A binder for this site on a bacterial AMP-binding enzyme C-terminal domain-containing protein faces a mixed chemical problem. A loop and a short helical stretch present lysines and arginines alongside hydroxyl groups and leucines, so charged, polar and greasy surfaces all have to be met in a small space.

The target sequence is: MIISGGENIHPVEIEDVLARHAGVKDVAVIGEPDEKWGERVVAFVVPASALTADALDQHCRASGDLANFKRPRRFVFVAAIPKTASGKILRRLLRHGQYTEVRP

The starting design, an 82-residue minibinder, is: SEAELQRKFIEAFATLLVKDPENLLEKAKELIEEYEKYVKRNPGPSLEKLKNAVKNGKVTAAEDAADSFGDELEKLIKELNQ

Here is the predicted structure of the unmutated complex.
């Protein structure tokens, strides 16, 4: 759970919206520290095709399913999302930079 | 330093969870024994949960506890650096 500006944000809600985009092969959402808000939303995206942060931002805005404070403030395009054998997303590894960034 | 030692255990468990999941229970047992040998403080409840999951052969519970243990060690490191 992410807490931003005193609001509770569940990563899965945002991940579900992002996963609907055809250019998104895989996605994980975390909170990163922010002096103003406590945490802010960051999305890590494995691209399936050519994809931009602006396209994903517009997708989130157009969905109508996410309040403004839940929309990602930053998108990071990565080669893979770190997971356990059972498929659990290891969000701490994303916070610690354990990923390979890619150009989408 | 103790903070660096704790960080090395965070990385060891993370590597185990991602790169060597077929040996999770055996290698987690070894890491727990090493941790308790060199670290005398209790970072939180996840260490006992992990030990129980390993003892009982509960792979998914061990994954969850090891991940939570990493979070507790990260918090401890921040407290040690204050």

All structures and changes in binding here are computational predictions, and none has been checked by experiment. The binder meets the site mainly with helices 1 and 4. Every edit is in the binder and is made on the running best, which at first is the starting design.

The first design is Leu17Gln, replacing a helix 1 leucine that rests against target Thr84 and Leu90. Predicted recognition of the target is poorer than in the running best. No reliable bound arrangement emerges, perhaps because a polar amide is a poor partner for the leucine and the threonine methyl group.

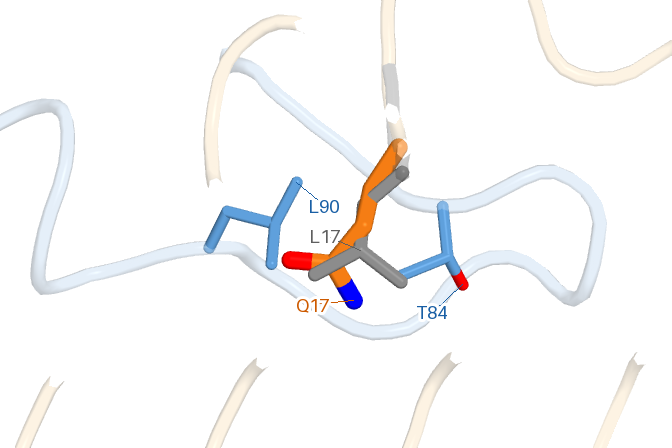
Leu17Gln is shown with the old side chain in gray, the new one in orange, and target Thr84 and Leu90 in blue. In every panel, a dashed line is a polar contact in that particular model; the text counts only contacts that most of the models share.

Glu74Phe changes a helix 4 glutamate that lies against target Arg92, forms a salt bridge with Arg95 and hydrogen bonds to His96. It is likely a setback. The binder's placement becomes uncertain, and a plausible reason is that a phenyl ring can reproduce neither polar interaction.

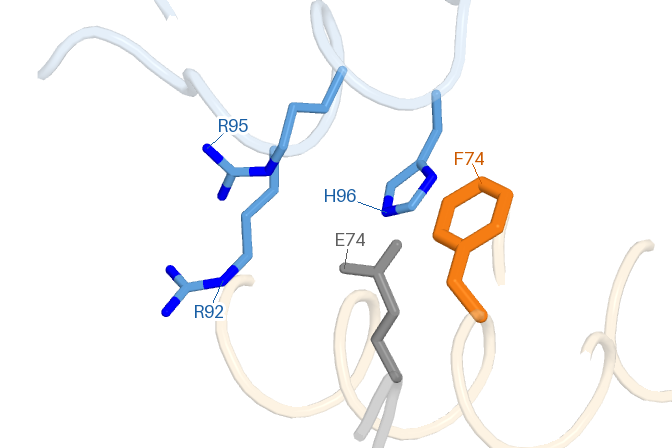
Glu74Phe is shown with target Arg92, Arg95 and His96.

Ile10Trp+Ala14Ser alters helix 1, where Ile10 grazes target Arg92 and Ala14 sits against Leu93. When this pair is modeled, the complex is stabilized, and it becomes the running best. Trp10 spreads over target Arg92, Leu93 and His96, and Ser14 hydrogen bonds to Arg92, although binder Asp71 loses its salt bridge to that arginine. The broad ring and the new hydroxyl could each help, and this design cannot separate them.

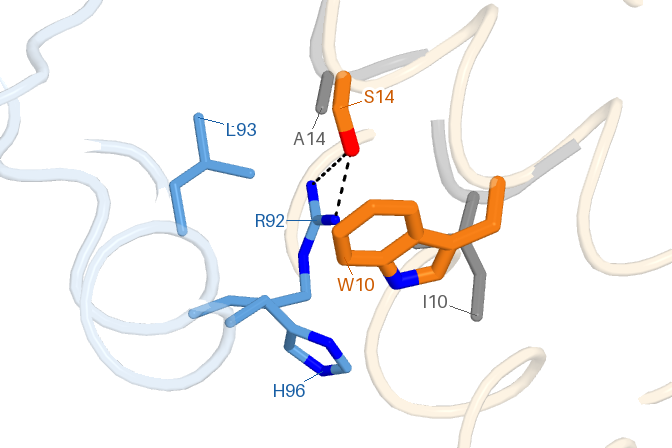
Ile10Trp+Ala14Ser is shown with target Arg92, Leu93 and His96.

Glu74Leu replaces the glutamate that now leans on target Arg92 and His96 while keeping its polar links to Arg95 and His96. Compared with the running best, it produces much looser predicted binding. The model finds no dependable complex, and together with the phenylalanine result this suggests that the position needs a polar group.

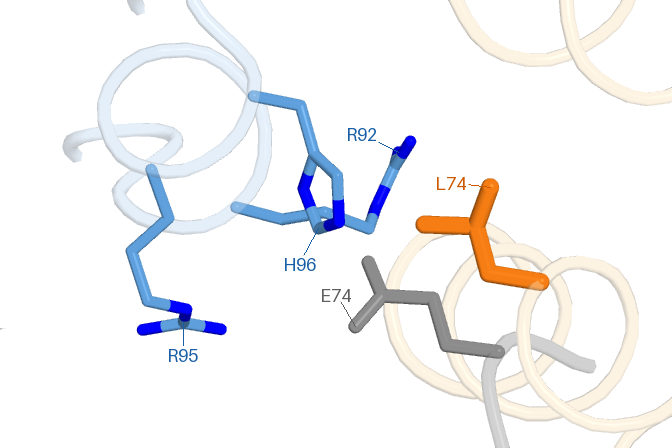
Glu74Leu is shown beside target Arg92, Arg95 and His96.

Trp10Ile+Ser14Val exchanges the ring covering target Arg92, Leu93 and His96, and the hydroxyl bonded to Arg92, for branched aliphatic groups. The computed binding call is a large loss, with no trustworthy docking. Lost ring contact, a lost hydrogen bond and crowding by valine could all contribute.

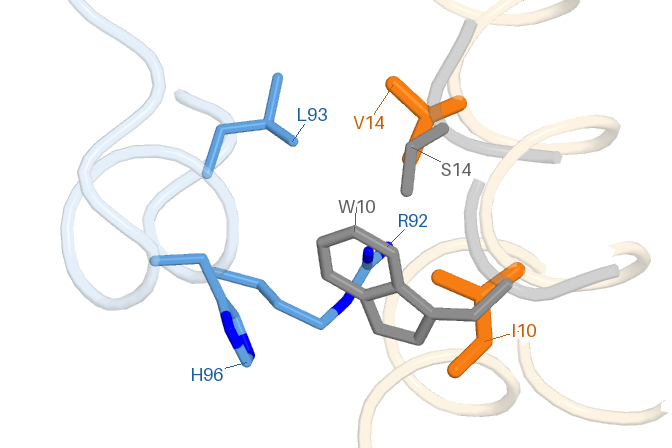
Trp10Ile+Ser14Val is shown with target Arg92, Leu93 and His96.

Leu17Glu+Ala66Phe changes the leucine on target Thr84 and Leu90, along with a helix 4 alanine that only brushes Arg92. In this variant, predicted recognition is far poorer than in the running best. The bound geometry is unresolved. Burying a charge against leucine may be costly, as may fitting a ring into an alanine's space, but neither edit can be singled out.

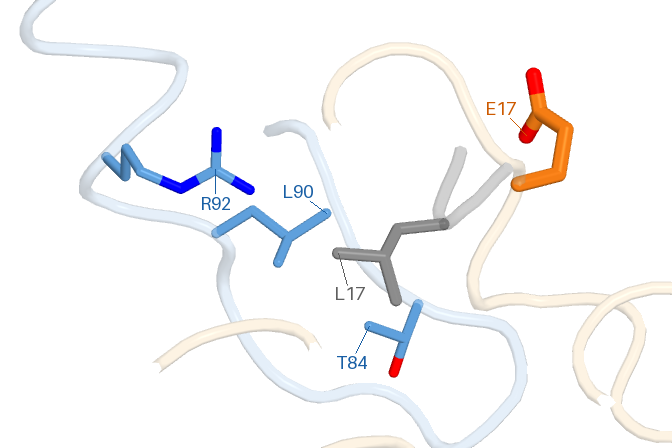
Leu17Glu is laid onto the earlier design's pose, with target Thr84, Leu90 and Arg92.

Trp10Glu+Leu17Tyr replaces both the tryptophan over target Arg92, Leu93 and His96 and the leucine against Thr84 and Leu90. It is likely a major setback. No convincing complex forms in the model, possibly because two nonpolar contacts are disturbed at once and an extra acid near the arginine cannot compensate.

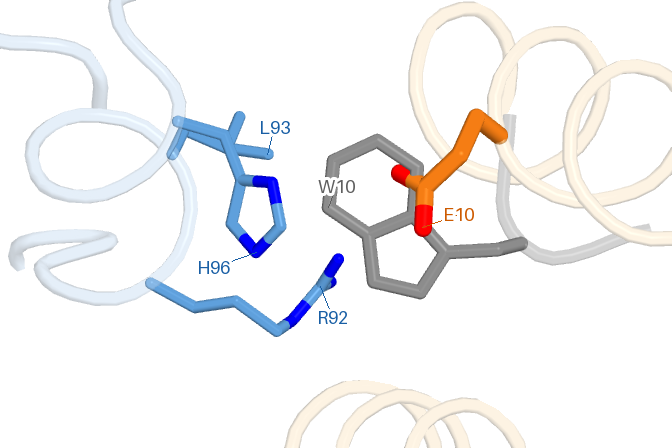
Trp10Glu is laid onto the earlier design's pose, with target Arg92, Leu93 and His96.

Trp10Ser changes only the residue spanning target Arg92, Leu93 and His96. When it is modeled, the complex is strongly destabilized, and the binder has no well-defined seat. Since binder Ser14 is still present, the tryptophan appears to matter in its own right, probably by covering surface that serine cannot reach.

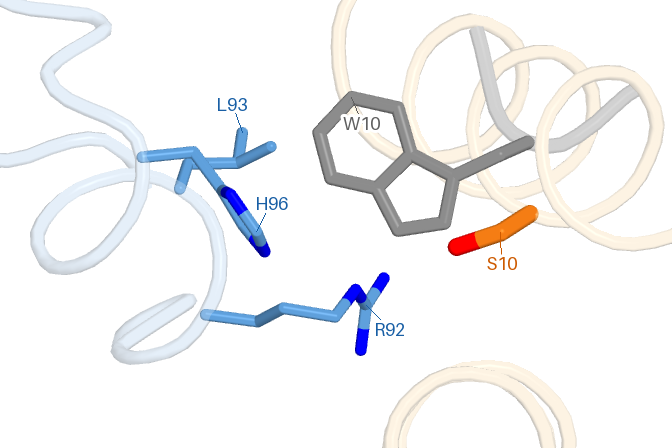
Trp10Ser is shown beside target Arg92, Leu93 and His96.

Glu63Asp shortens a helix 4 acid that nestles against target Thr84 and hydrogen bonds to Thr84, Ser86 and the Ser86 backbone. It produces far looser predicted binding than the running best. New contacts cannot be assigned reliably. The charge is unchanged, so the likely issue is reach: one methylene less may leave the carboxylate short of the loop's donors.

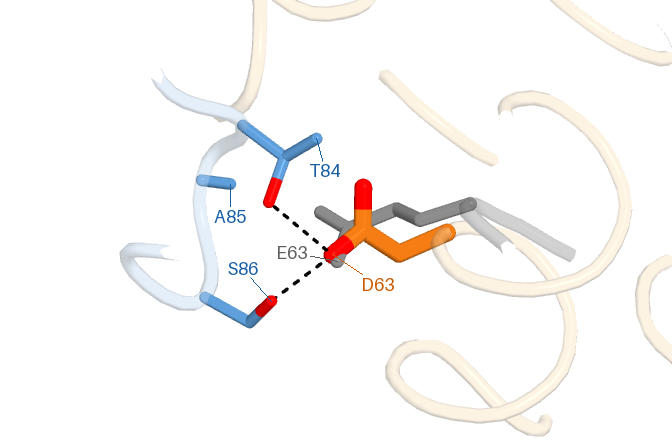
Glu63Asp is shown with target Thr84, Ala85 and Ser86.

Glu74Asp makes the same shortening at the glutamate that contacts target Arg92, pairs with Arg95 and hydrogen bonds to His96. The computed binding call is a gain, and the edit joins the running best. Asp74 keeps the packing and hydrogen bond with His96 but gives up both arginines. A shorter acid may hold the histidine with less flexibility, though the contacts alone do not explain the gain.

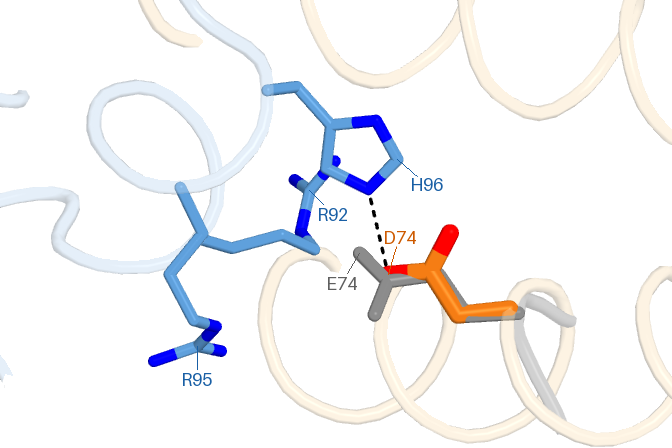
Glu74Asp is shown with target Arg92, Arg95 and His96.

Thr60Lys lengthens a helix 4 residue that just reaches target Ser86. Predicted recognition is about equal to that of the running best, so the edit is not kept. Lys60 does lie against Ser86, but a flexible chain touching a small polar residue presumably adds little.

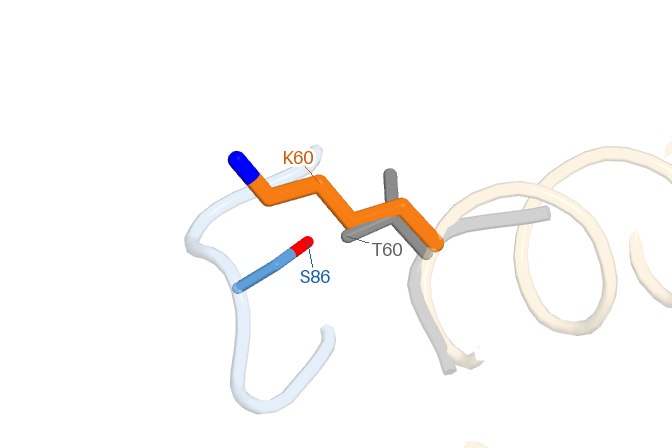
Thr60Lys is shown beside target Ser86.

Glu63Pro+Asp71Trp replaces two helix 4 acids, the first bonded to target Thr84 and Ser86 and the second paired with Arg95. It is likely a severe setback, and the model cannot settle on a binding mode. Proline removes the carboxylate and may distort the helix, while tryptophan trades a salt bridge for bulk. Either could be responsible.

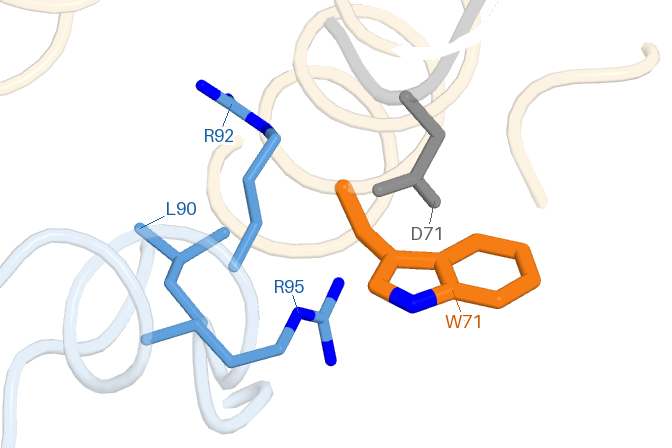
Asp71Trp is laid onto the earlier design's pose, with target Leu90, Arg92 and Arg95.

Ser14Glu puts an acid in place of the serine that hydrogen bonds to target Arg92. When it is modeled, the complex is greatly destabilized and its geometry becomes uncertain. Glutamate can pair with arginine in principle, but this spot accommodates alanine and serine and may lack room for a long, charged chain.

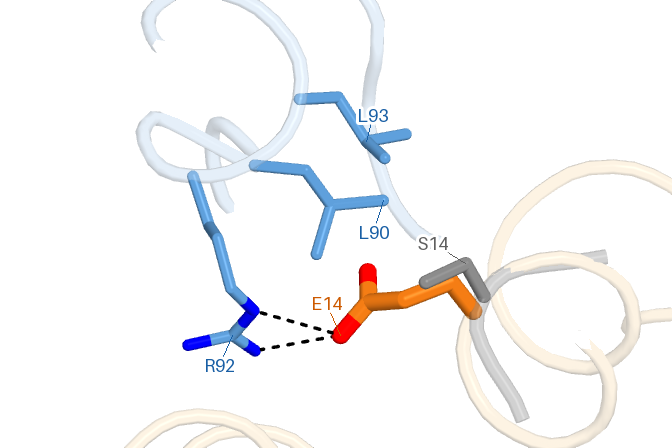
Ser14Glu is shown with target Leu90, Arg92 and Leu93.

Trp10Gln swaps the indole on target Arg92, Leu93 and His96 for a flexible amide. Compared with the running best, it produces much looser computed binding. Gln10 only skims Arg92 and His96, and binder Asp67 loses its backbone hydrogen bond with Arg92. The ring may therefore both bury surface and steady neighboring contacts.

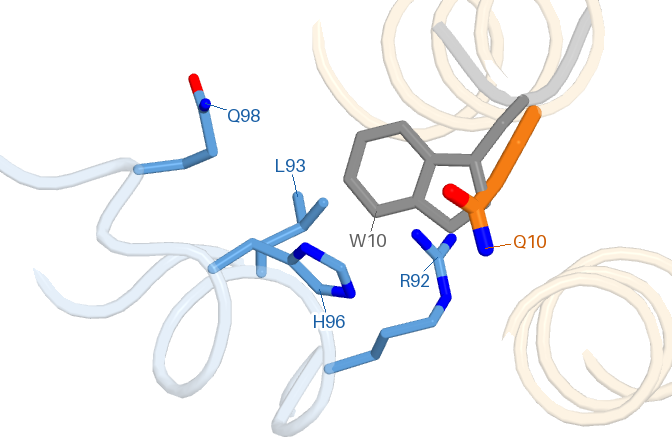
Trp10Gln is shown with target Arg92, Leu93, His96 and Gln98.

Arg7Gly+Leu17Ile changes a helix 1 arginine in glancing contact with target His96, plus the leucine on Thr84 and Leu90. The predicted binding call is a loss. Gly7 makes no lasting contact, while Ile17 keeps both of the leucine's partners, so the contacts offer little explanation. Glycine may loosen the helix, or isoleucine may fit less snugly.

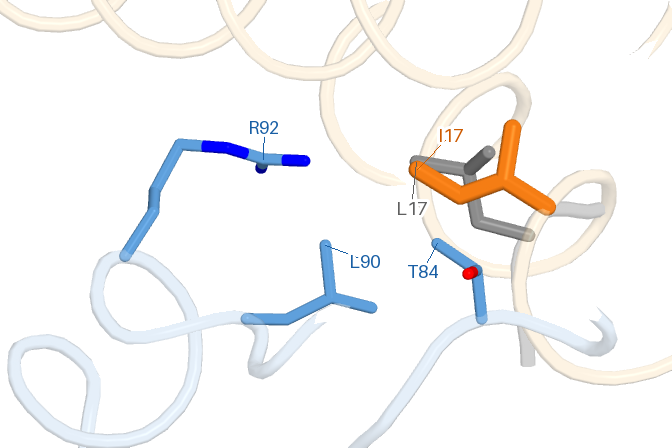
Leu17Ile is shown with target Thr84, Leu90 and Arg92.

Val18Trp enlarges a helix 1 valine that sits at the edge of contact with target Lys83, Leu90 and Leu93. Predicted recognition is improved over the running best, and the edit is carried forward. Trp18 lies against target Pro82, Leu93 and Gln98, and binder Ser14 now contacts Leu93 too. The indole seems to fill space that valine leaves open.

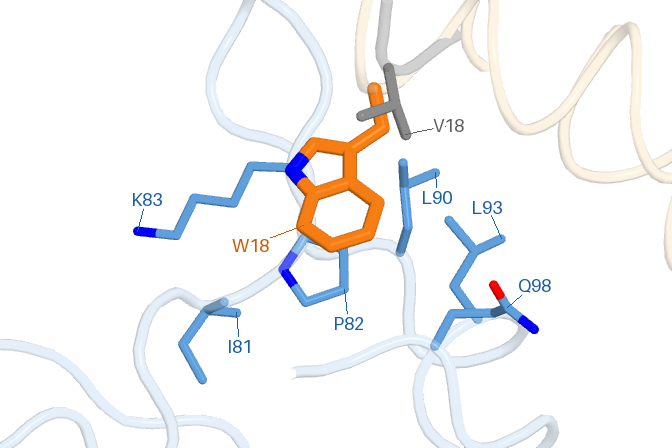
Val18Trp is shown with target Ile81, Pro82, Lys83, Leu90, Leu93 and Gln98.

Ala66Arg replaces the helix 4 alanine that lightly touches target Arg92. It is likely a large setback, with no credible placement of the binder. A long cation here would probably crowd and repel Arg92, and crowding would also fit the earlier design containing Phe66.

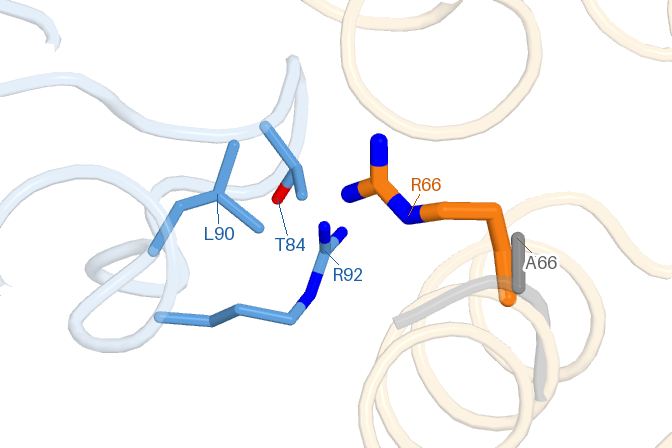
Ala66Arg is laid onto the earlier design's pose, with target Thr84, Leu90 and Arg92.

Leu5Ile changes a helix 1 residue with no persistent target contact. When it is modeled, the complex is essentially unaffected, and the running best stands. Ile5 also stays off the target, which probably explains the indifference.

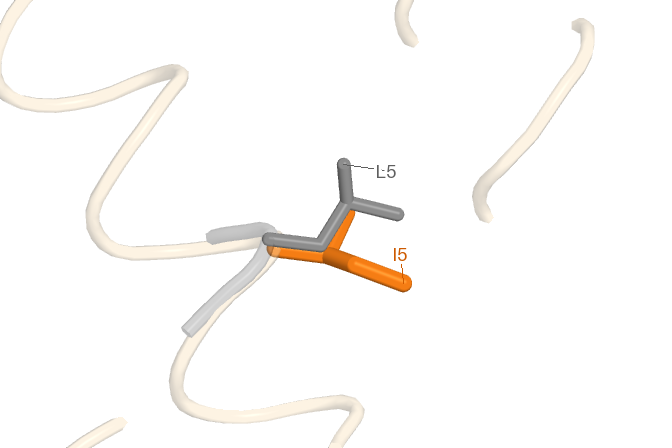
Leu5Ile is shown with no target residue close enough to be drawn.

The overall best design carries Ile10Trp+Ala14Ser+Val18Trp+Glu74Asp. It is predicted to bind far better than the start, and its interface is modeled with confidence.

Its sequence is: SEAELQRKFWEAFSTLLWKDPENLLEKAKELIEEYEKYVKRNPGPSLEKLKNAVKNGKVTAAEDAADSFGDELDKLIKELNQ

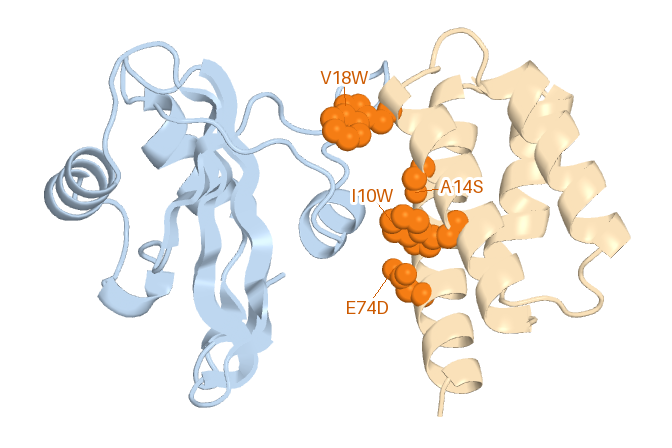
The whole final complex is shown with the target in pale blue, the binder in pale orange, and side chains that differ from the start as orange spheres.

For this target, the predictions favor a largely nonpolar helix 1 beside an acidic helix 4. On helix 1, that means tryptophan at position 10 over target Arg92, Leu93 and His96, another at 18 against Pro82, Leu93 and Gln98, and leucine at 17 on Leu90. Binder position 14 does best small, with serine offering a hydrogen bond to target Arg92, and binder Pro21 adds a contact with target Ala85.

On helix 4, the predictions favor acids of particular lengths: glutamate at 63 to reach the target's Thr84, Ala85 and Ser86 loop, and aspartate at 74 for His96. Between them, binder Asp64, Asp67 and Asp71 form the modeled salt bridges with target Lys88, Arg92 and Arg95. The predictions argue against smaller residues at binder position 10, a long acid at 14, polar residues at 17, a shorter acid at 63, a bulky cation at 66 and hydrophobic residues at 74.